# Designing a minibinder for an outer membrane beta-barrel protein

The target is an outer membrane protein beta-barrel domain-containing protein.

Target sequence: MRKIFPFILLGMSSSFVHADLASYLPEAKLKNANVSTLNAGAGITQQMAHLQGEWVNPYGIAYAKAGFFINGDNEPAGQVGFRYPVILSGTEKNGYYLGVYGGSLRSKATRNDDKVAYGGGVDLSYVWLNKERISTLSVGLGVGSELHDGNATILERKPLLQIAYTLSVGL

Starting binder: DEKEEAALTIIDGIIDLTFEMQEVQEEEEETDDDEEKEELEREFDELAVELMALMAELFNLVNED

The two are predicted to dock like this:
């Protein structure tokens, strides 16, 4: 967690530093959204079952996931990410978000233990918002580290599809 | 507006590519032939490049003046 946190802040700060203030500032599309600022929940992200926290700010939704892979020895896993709204509709502000994520992407079994591939990706999400909860359906594409069992490669460095379902409730 | 409609078109493409990529992965799991598996892996990688291109196009469209 601590090693990932500075990278998220740098990424968000970098976006603001590179923008022309008048022309490139992200719209605060969530400024008046009827949803709790802090939300906690659970979900499934590809093969990871997890809990999560979500921070809804005027510019998007930041989140952290912590859980384990359900395909094998239940290796601990986590992700962090940010969702940027691209199309919102209605007074509920439901809609499509484009996002980035990083952390644990896959777990593969070896003779001795399971190994975890770390990496990052981009995703498209549809988010249902209301005062009490956030529901999210995501599809994403990431790239993770290669995994080996001895000299054999058991996961190559290639695109990894990620599908996620999450539900959070307001705190 | 025209910008929102263009964005929805890109989003439809992203969704369609995701389903196509899932189909390719399912076919790869069903085939026994190592040559066919390798071809399907190549097809998946090509679709992944297209998906990334659509994601980038959507990002650029949304951030246009």
């Amino acid at each position: 967690m601590r090693k990932i946190f500075p990278f998220i802040l740098l990424g968000m700060s970098s976006s603001f530093v590179h923008a022309d203030l008048a022309s490139y500032l992200p719209e605060a599309k969530l400024k008046n959204a009827n949803v709790s600022t802090l939300n906690a929940g659970a979900g499934i992200t590809q093969q990871m079952a997890h809990l999560q926290g979500e921070w809804v700010n005027p510019y998007g939704i930041a989140y952290a996931k912590a859980g384990f892979f359900i395909n094998g020895d239940n290796e601990p896993a986590g992700q962090v990410g940010f969702r940027y709204p691209v199309i919102l509709s209605g007074t509920e502000k439901n809609g499509y978000y484009l996002g980035v994520y990083g952390g644990s992407l896959r777990s593969k079994a070896t003779r001795n233990d399971d190994k975890v591939a770390y990496g990052g990706g981009v995703d498209l999400s549809y988010v249902w918002l209301n005062k009490e909860r956030i529901s999210t359906l995501s599809v994403g594409l990431g790239v993770g580290s290669e995994l080996h069992d001895g000299n054999a490669t058991i996961l190559e460095r290639k695109p990894l599809l990620q599908i996620a379902y999450t539900l959070s409730v307001g705190l | 507006d025209e910008k929102e409609e263009a964005a929805l078109t890109i989003i439809d493409g992203i969704i369609d590519l995701t389903f196509e990529m899932q189909e390719v992965q399912e076919e790869e799991e069903e085939t026994d032939d190592d040559e066919e598996k390798e071809e399907l892996e190549r097809e998946f990688d090509e679709l992944a490049v297209e998906l990334m291109a659509l994601m980038a196009e959507l990002f650029n469209l949304v951030n246009e003046d």

Every structure and outcome here comes from computer prediction, with no experimental measurement behind it.

## The helix faces along the target's strands

What happens when the starting binder takes M21W+V62L? The pair is predicted to be severely damaging. Originally, binder M21 in helix 1 grazes target L141 and L161, while binder V62 in helix 2 rests on target V86. The variant cannot be placed reliably on the target. Both swaps add bulk, so crowding is plausible, but neither can be singled out. The starting design remains the current lead.

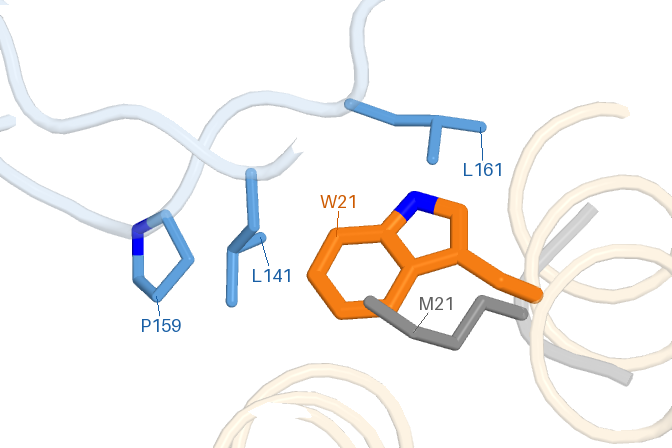
M21W near target L141, P159 and L161, with the old side chain gray, the new one orange and target residues blue. The close-ups each come from a single predicted structure, whose polar contacts are dashed; the discussion ignores those that don't recur across predictions.

How does E4L+L58N fare? It is predicted to destabilize the complex greatly. Before the swaps, binder E4 lies against target I87 and binder L58 against target L98; afterward, no dependable pose emerges. A polar asparagine is a poor partner for leucine, which may explain the loss, though E4L could also contribute. Both swaps are dropped.

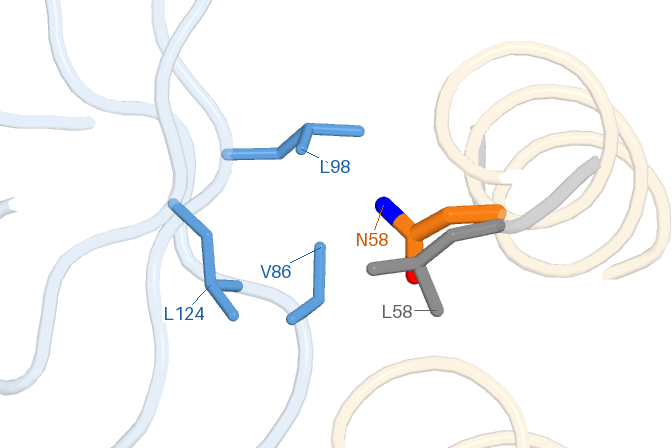
L58N near target V86, L98 and L124, with the variant overlaid on the earlier design's pose.

What does M55F do in helix 2? Predicted affinity is higher. The binder's methionine meets target V122 and D123, and phenylalanine keeps these neighbors while also reaching L98 and L124. Its broad ring probably covers this largely hydrophobic stretch of strands more fully than a slender methionine can. M55F joins the current lead.

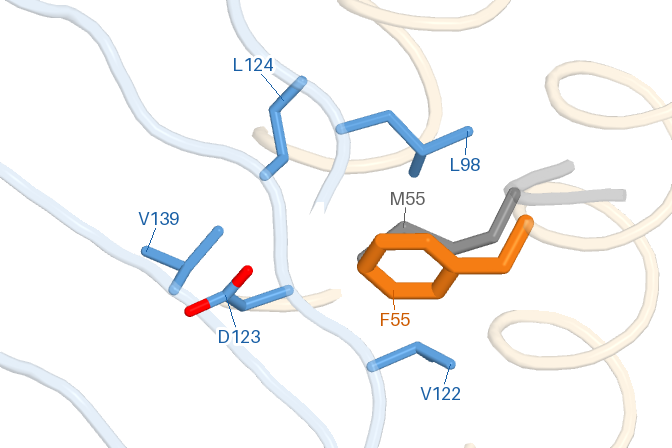
M55F among target L98, V122, D123, L124 and V139.

With F55 in place, what follows from Q25E+N63F? The modelled interface improves. Binder position 25 only brushes target L161 with either side chain. Binder N63, which touches target R2 and I4 and hydrogen-bonds to the I4 backbone, gives way to a ring that sits against target F5 and Y84. Binder F59 also gains contact with target V122. Aromatic packing may outweigh the lost hydrogen bond, but this step cannot separate the swaps. Both are carried forward.

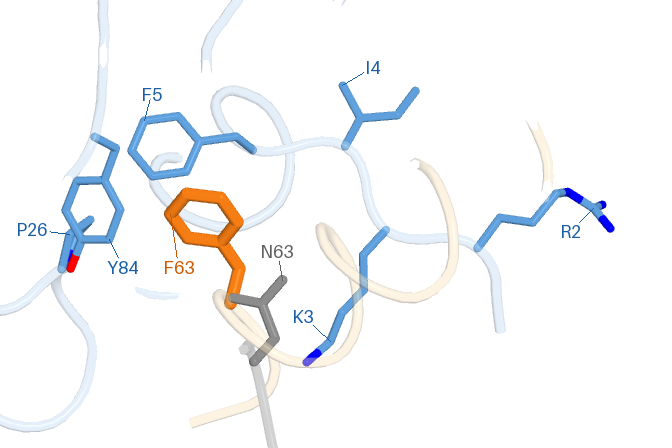
N63F beside target R2, K3, I4, F5, P26 and Y84.

## The middle of the interface and its margins

What is the effect of D16T+M52A? The pair is predicted to be tolerated, with no real gain, and is not kept. Binder position 16 has no persistent target partner in either form. Shortening binder M52 leaves only a glancing touch on target L141, while binder T18 picks up target I163. Either the methionine contributes little or other changes offset its loss.

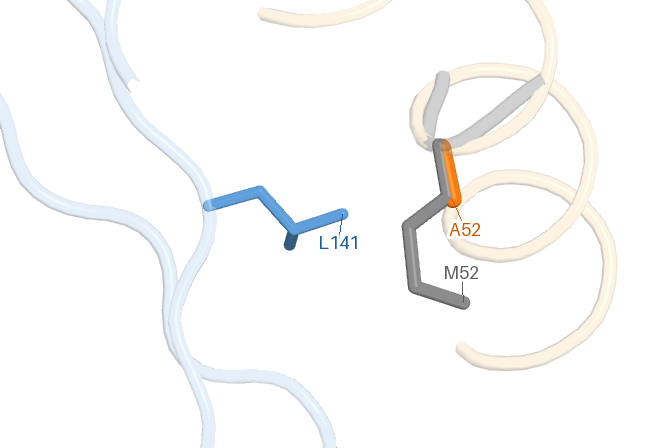
M52A next to target L141.

How does the complex respond to T18S in helix 1? Predicted affinity is about the same. Binder T18 contacts target V139 and L161, whereas serine, a methyl group smaller, retains just V139. Binder F44 also loses its contact with target P159. Neither lost contact seems essential, and the current lead keeps threonine.

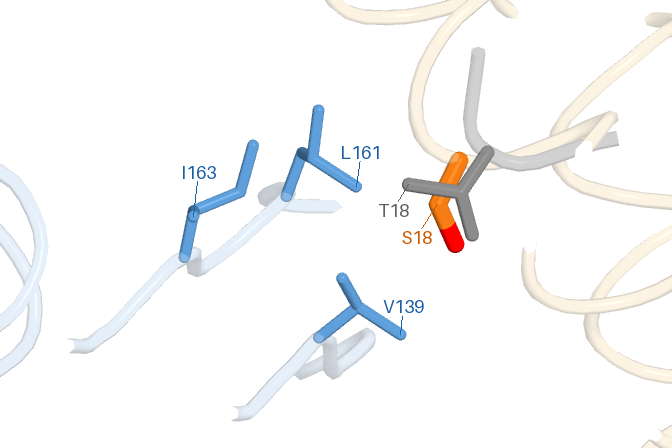
T18S near target V139, L161 and I163.

What comes of reversing a charge with E27R? The modelled interface is essentially unchanged. At this helix 1 position, neither glutamate nor arginine makes lasting contact with the target, which probably explains why the sign of the charge matters so little. The swap is not retained.

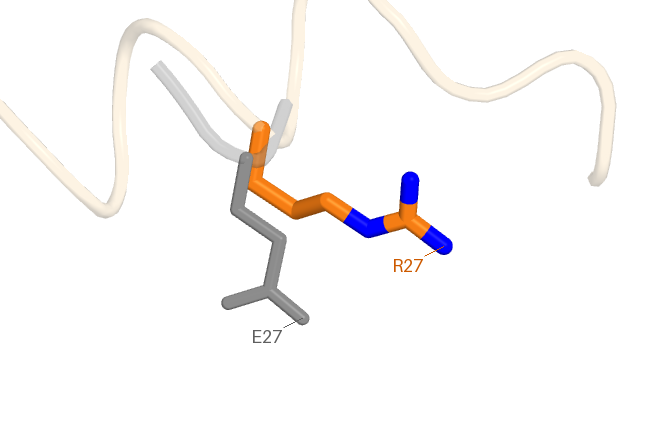
E27R, with no target residue close enough to be drawn.

And removing a charge with D45N? This is predicted to be tolerated, without benefit. Binder position 45, in helix 2, skims target P159 as either aspartate or asparagine. The two have similar shapes, and so slight a contact appears indifferent to charge. D45 stays.

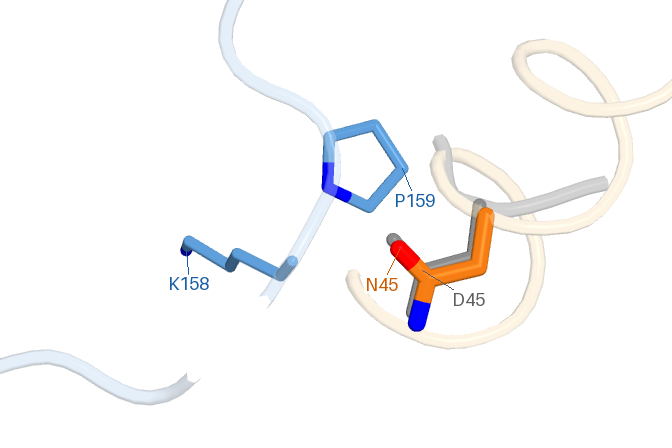
D45N beside target K158 and P159.

Where does F59Q leave the design? Predicted affinity holds roughly level. Binder F59 lies across target L98, V100 and V122, while glutamine leaves that patch and meets target M12. Giving up so much hydrophobic packing would ordinarily be expected to cost something, and the contacts do not clearly explain why it does not. The current lead retains F59.

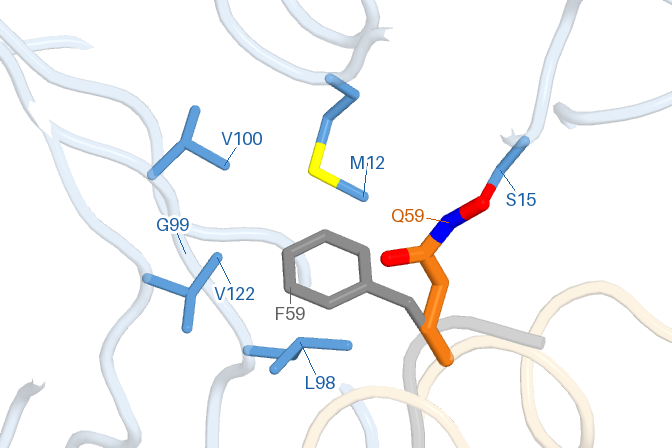
F59Q with target M12, S15, L98, G99, V100 and V122.

## The rim near target K158, P159 and L161

What if the swaps are A6M+D45N? Together they are predicted neither to stabilize nor to destabilize the complex appreciably. Binder position 6 finds no regular target partner even as the longer methionine, and binder N45 again just skims target P159. Added hydrophobic surface presumably needs something to lie against before it can help. Neither swap is adopted.

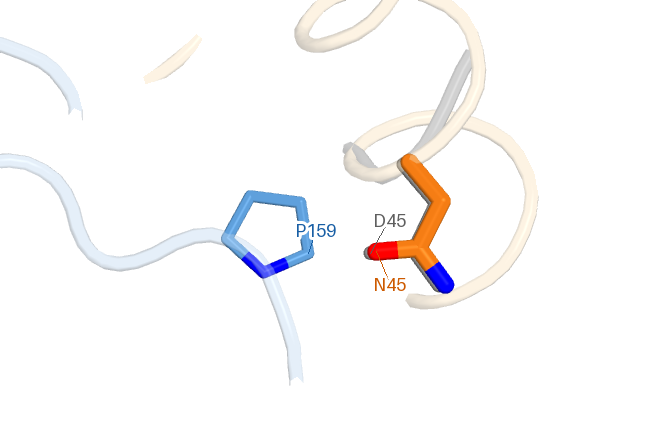
D45N next to target P159.

How does E41L play out in helix 2? The modelled interface stays much as it is. Binder E41 has only marginal contact with target K158, and so does leucine. Glutamate near lysine might suggest a salt bridge, but the result implies that any attraction here contributes little. E41 remains.

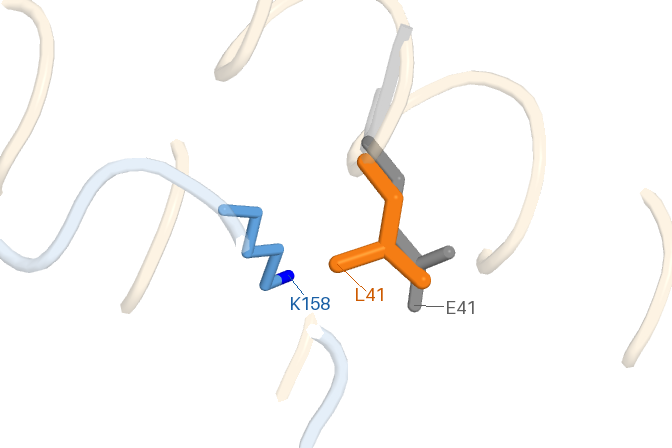
E41L next to target K158.

What does E25R change? Predicted affinity hardly moves, so the current lead keeps E25. Arginine gives up the faint contact between binder position 25 and target L161. Elsewhere, binder D45 settles against target K158, and binder F44 parts from target P159. Since either charge serves at position 25, the earlier gain from Q25E+N63F is unlikely to depend on a negative charge there.

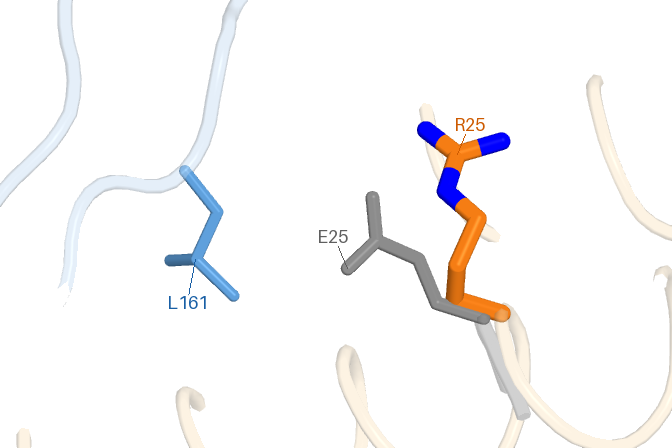
E25R near target L161.

## The strands from target V86 to L141

What results from L58I in helix 2? The swap is predicted to be tolerated but brings no advantage, and it is set aside. Isoleucine rests on target L98 as the binder's leucine does, although binder F44 again loses target P159. The site seems to accept either aliphatic shape. That fits the idea that polarity hurts in E4L+L58N, without proving it.

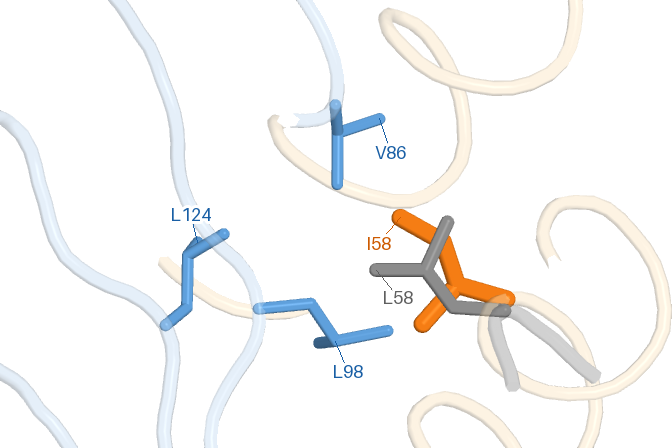
L58I among target V86, L98 and L124.

How does the current lead take E4Q+A48V? The modelled interface deteriorates. Binder Q4 keeps the glutamate's contact with target I87 and adds a hydrogen bond to the backbone of target D20. Binder V48 touches target L141 and P159, as alanine does. However, the binder shifts on the target, and its F44 comes away from P159. The branched valine may need more room than is available, or the new hydrogen bond may favor a poorer placement. Neither swap is kept.

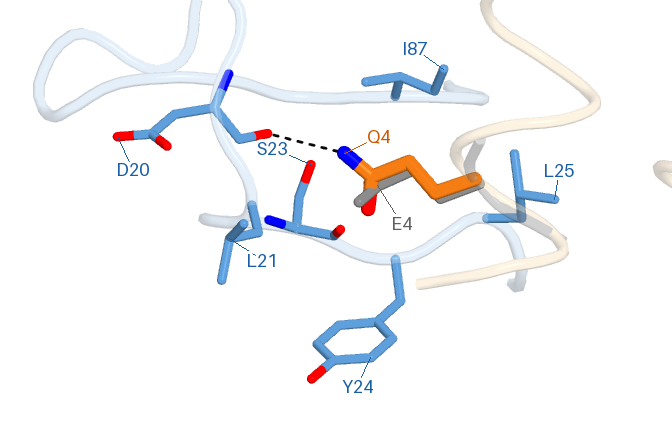
E4Q with target D20, L21, S23, Y24, L25 and I87, with the old binder overlaid on the new pose.

What about I15L in helix 1? Predicted affinity is practically unaltered. Both binder side chains sit against target L124. They match in size and hydrophobicity, and the position of the branch appears unimportant here. The current lead stays with I15.

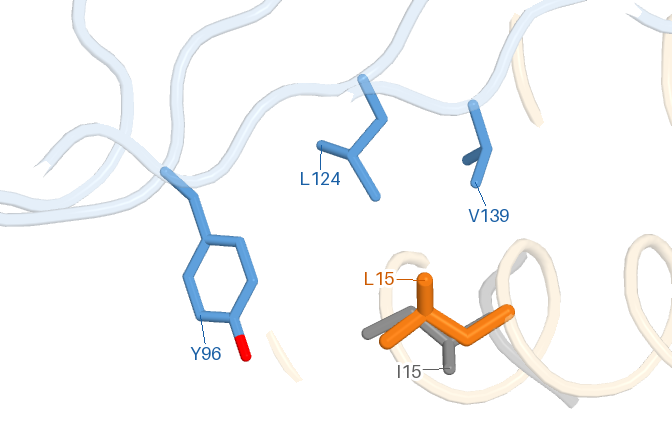
I15L near target Y96, L124 and V139.

What is the outcome of A7D+L51F? The pair is predicted to destabilize the complex. Binder A7 lightly touches target V86 and I87, while aspartate grazes only I87. Binder F51 keeps the leucine's contact with target L141 and extends to G140. The binder changes position, bringing its M21 onto target L141 but taking its F55 off target L124 and its F59 off target V122. The larger ring may wedge the binder out of place, or the new charge may sit badly beside hydrophobic residues. These causes cannot be separated, and both swaps are discarded.

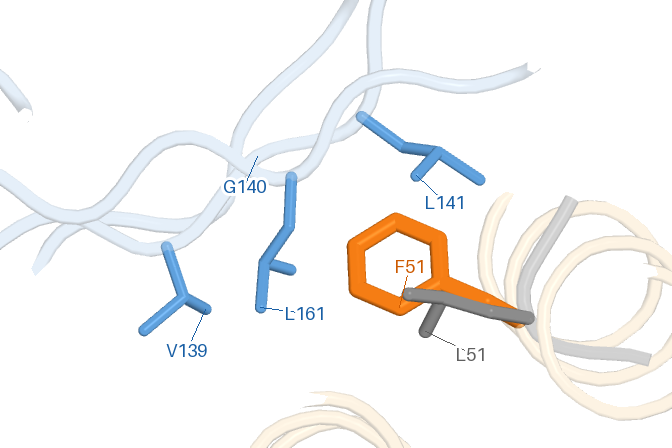
L51F beside target V139, G140, L141 and L161.

## The complete interface

The best design overall carries Q25E+M55F+N63F. Its predicted affinity is much higher than that of the starting binder, and its interface is modelled with confidence.

Final binder: DEKEEAALTIIDGIIDLTFEMQEVEEEEEETDDDEEKEELEREFDELAVELMALFAELFNLVFED

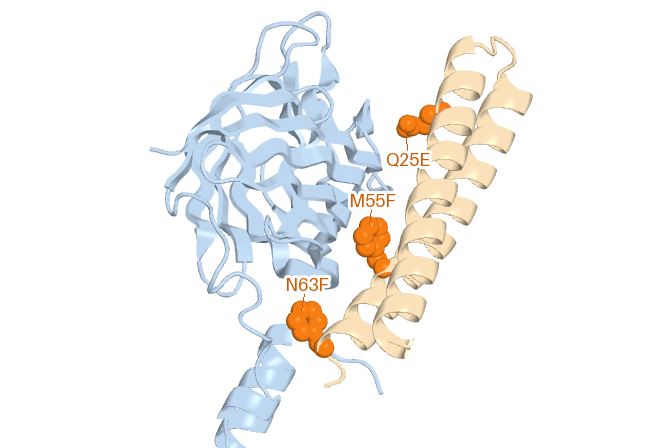
The whole final complex, with the target pale blue, the binder pale orange and side chains that differ from the start as orange spheres.

The predictions favor a binder that lays mostly hydrophobic helix faces across this target's strands. In helix 1, binder L8, I11, I14 and I15 cover target I87, Y96 and L124, while T18, M21 and Q22 reach target V139, L161 and I163. In helix 2, binder A48 and L51 meet target L141, L58 meets target L98, and V62 meets target Y84 and V86.

The clearest preference is for phenylalanine at binder position 55, spanning target L98 and V122 through L124. Phenylalanine at 63, against target F5 and Y84, also appears favorable, though it is only tested alongside Q25E. Leucine and isoleucine both suit binder positions 15 and 58. Positions 18, 52 and 59 accept smaller or more polar residues, and the charge changes tried at 27, 41 and 45, like the reversal at 25, make little predicted difference.

The predictions argue for caution with extra bulk at binder positions 21, 48, 51 and 62, a polar residue at 58, a charge at 7 and replacement of E4. Each warning comes from a pair of swaps, so the individual causes remain uncertain. Overall, the modelled complexes favor aromatic coverage toward the end of helix 2 that leaves the binder's existing placement undisturbed.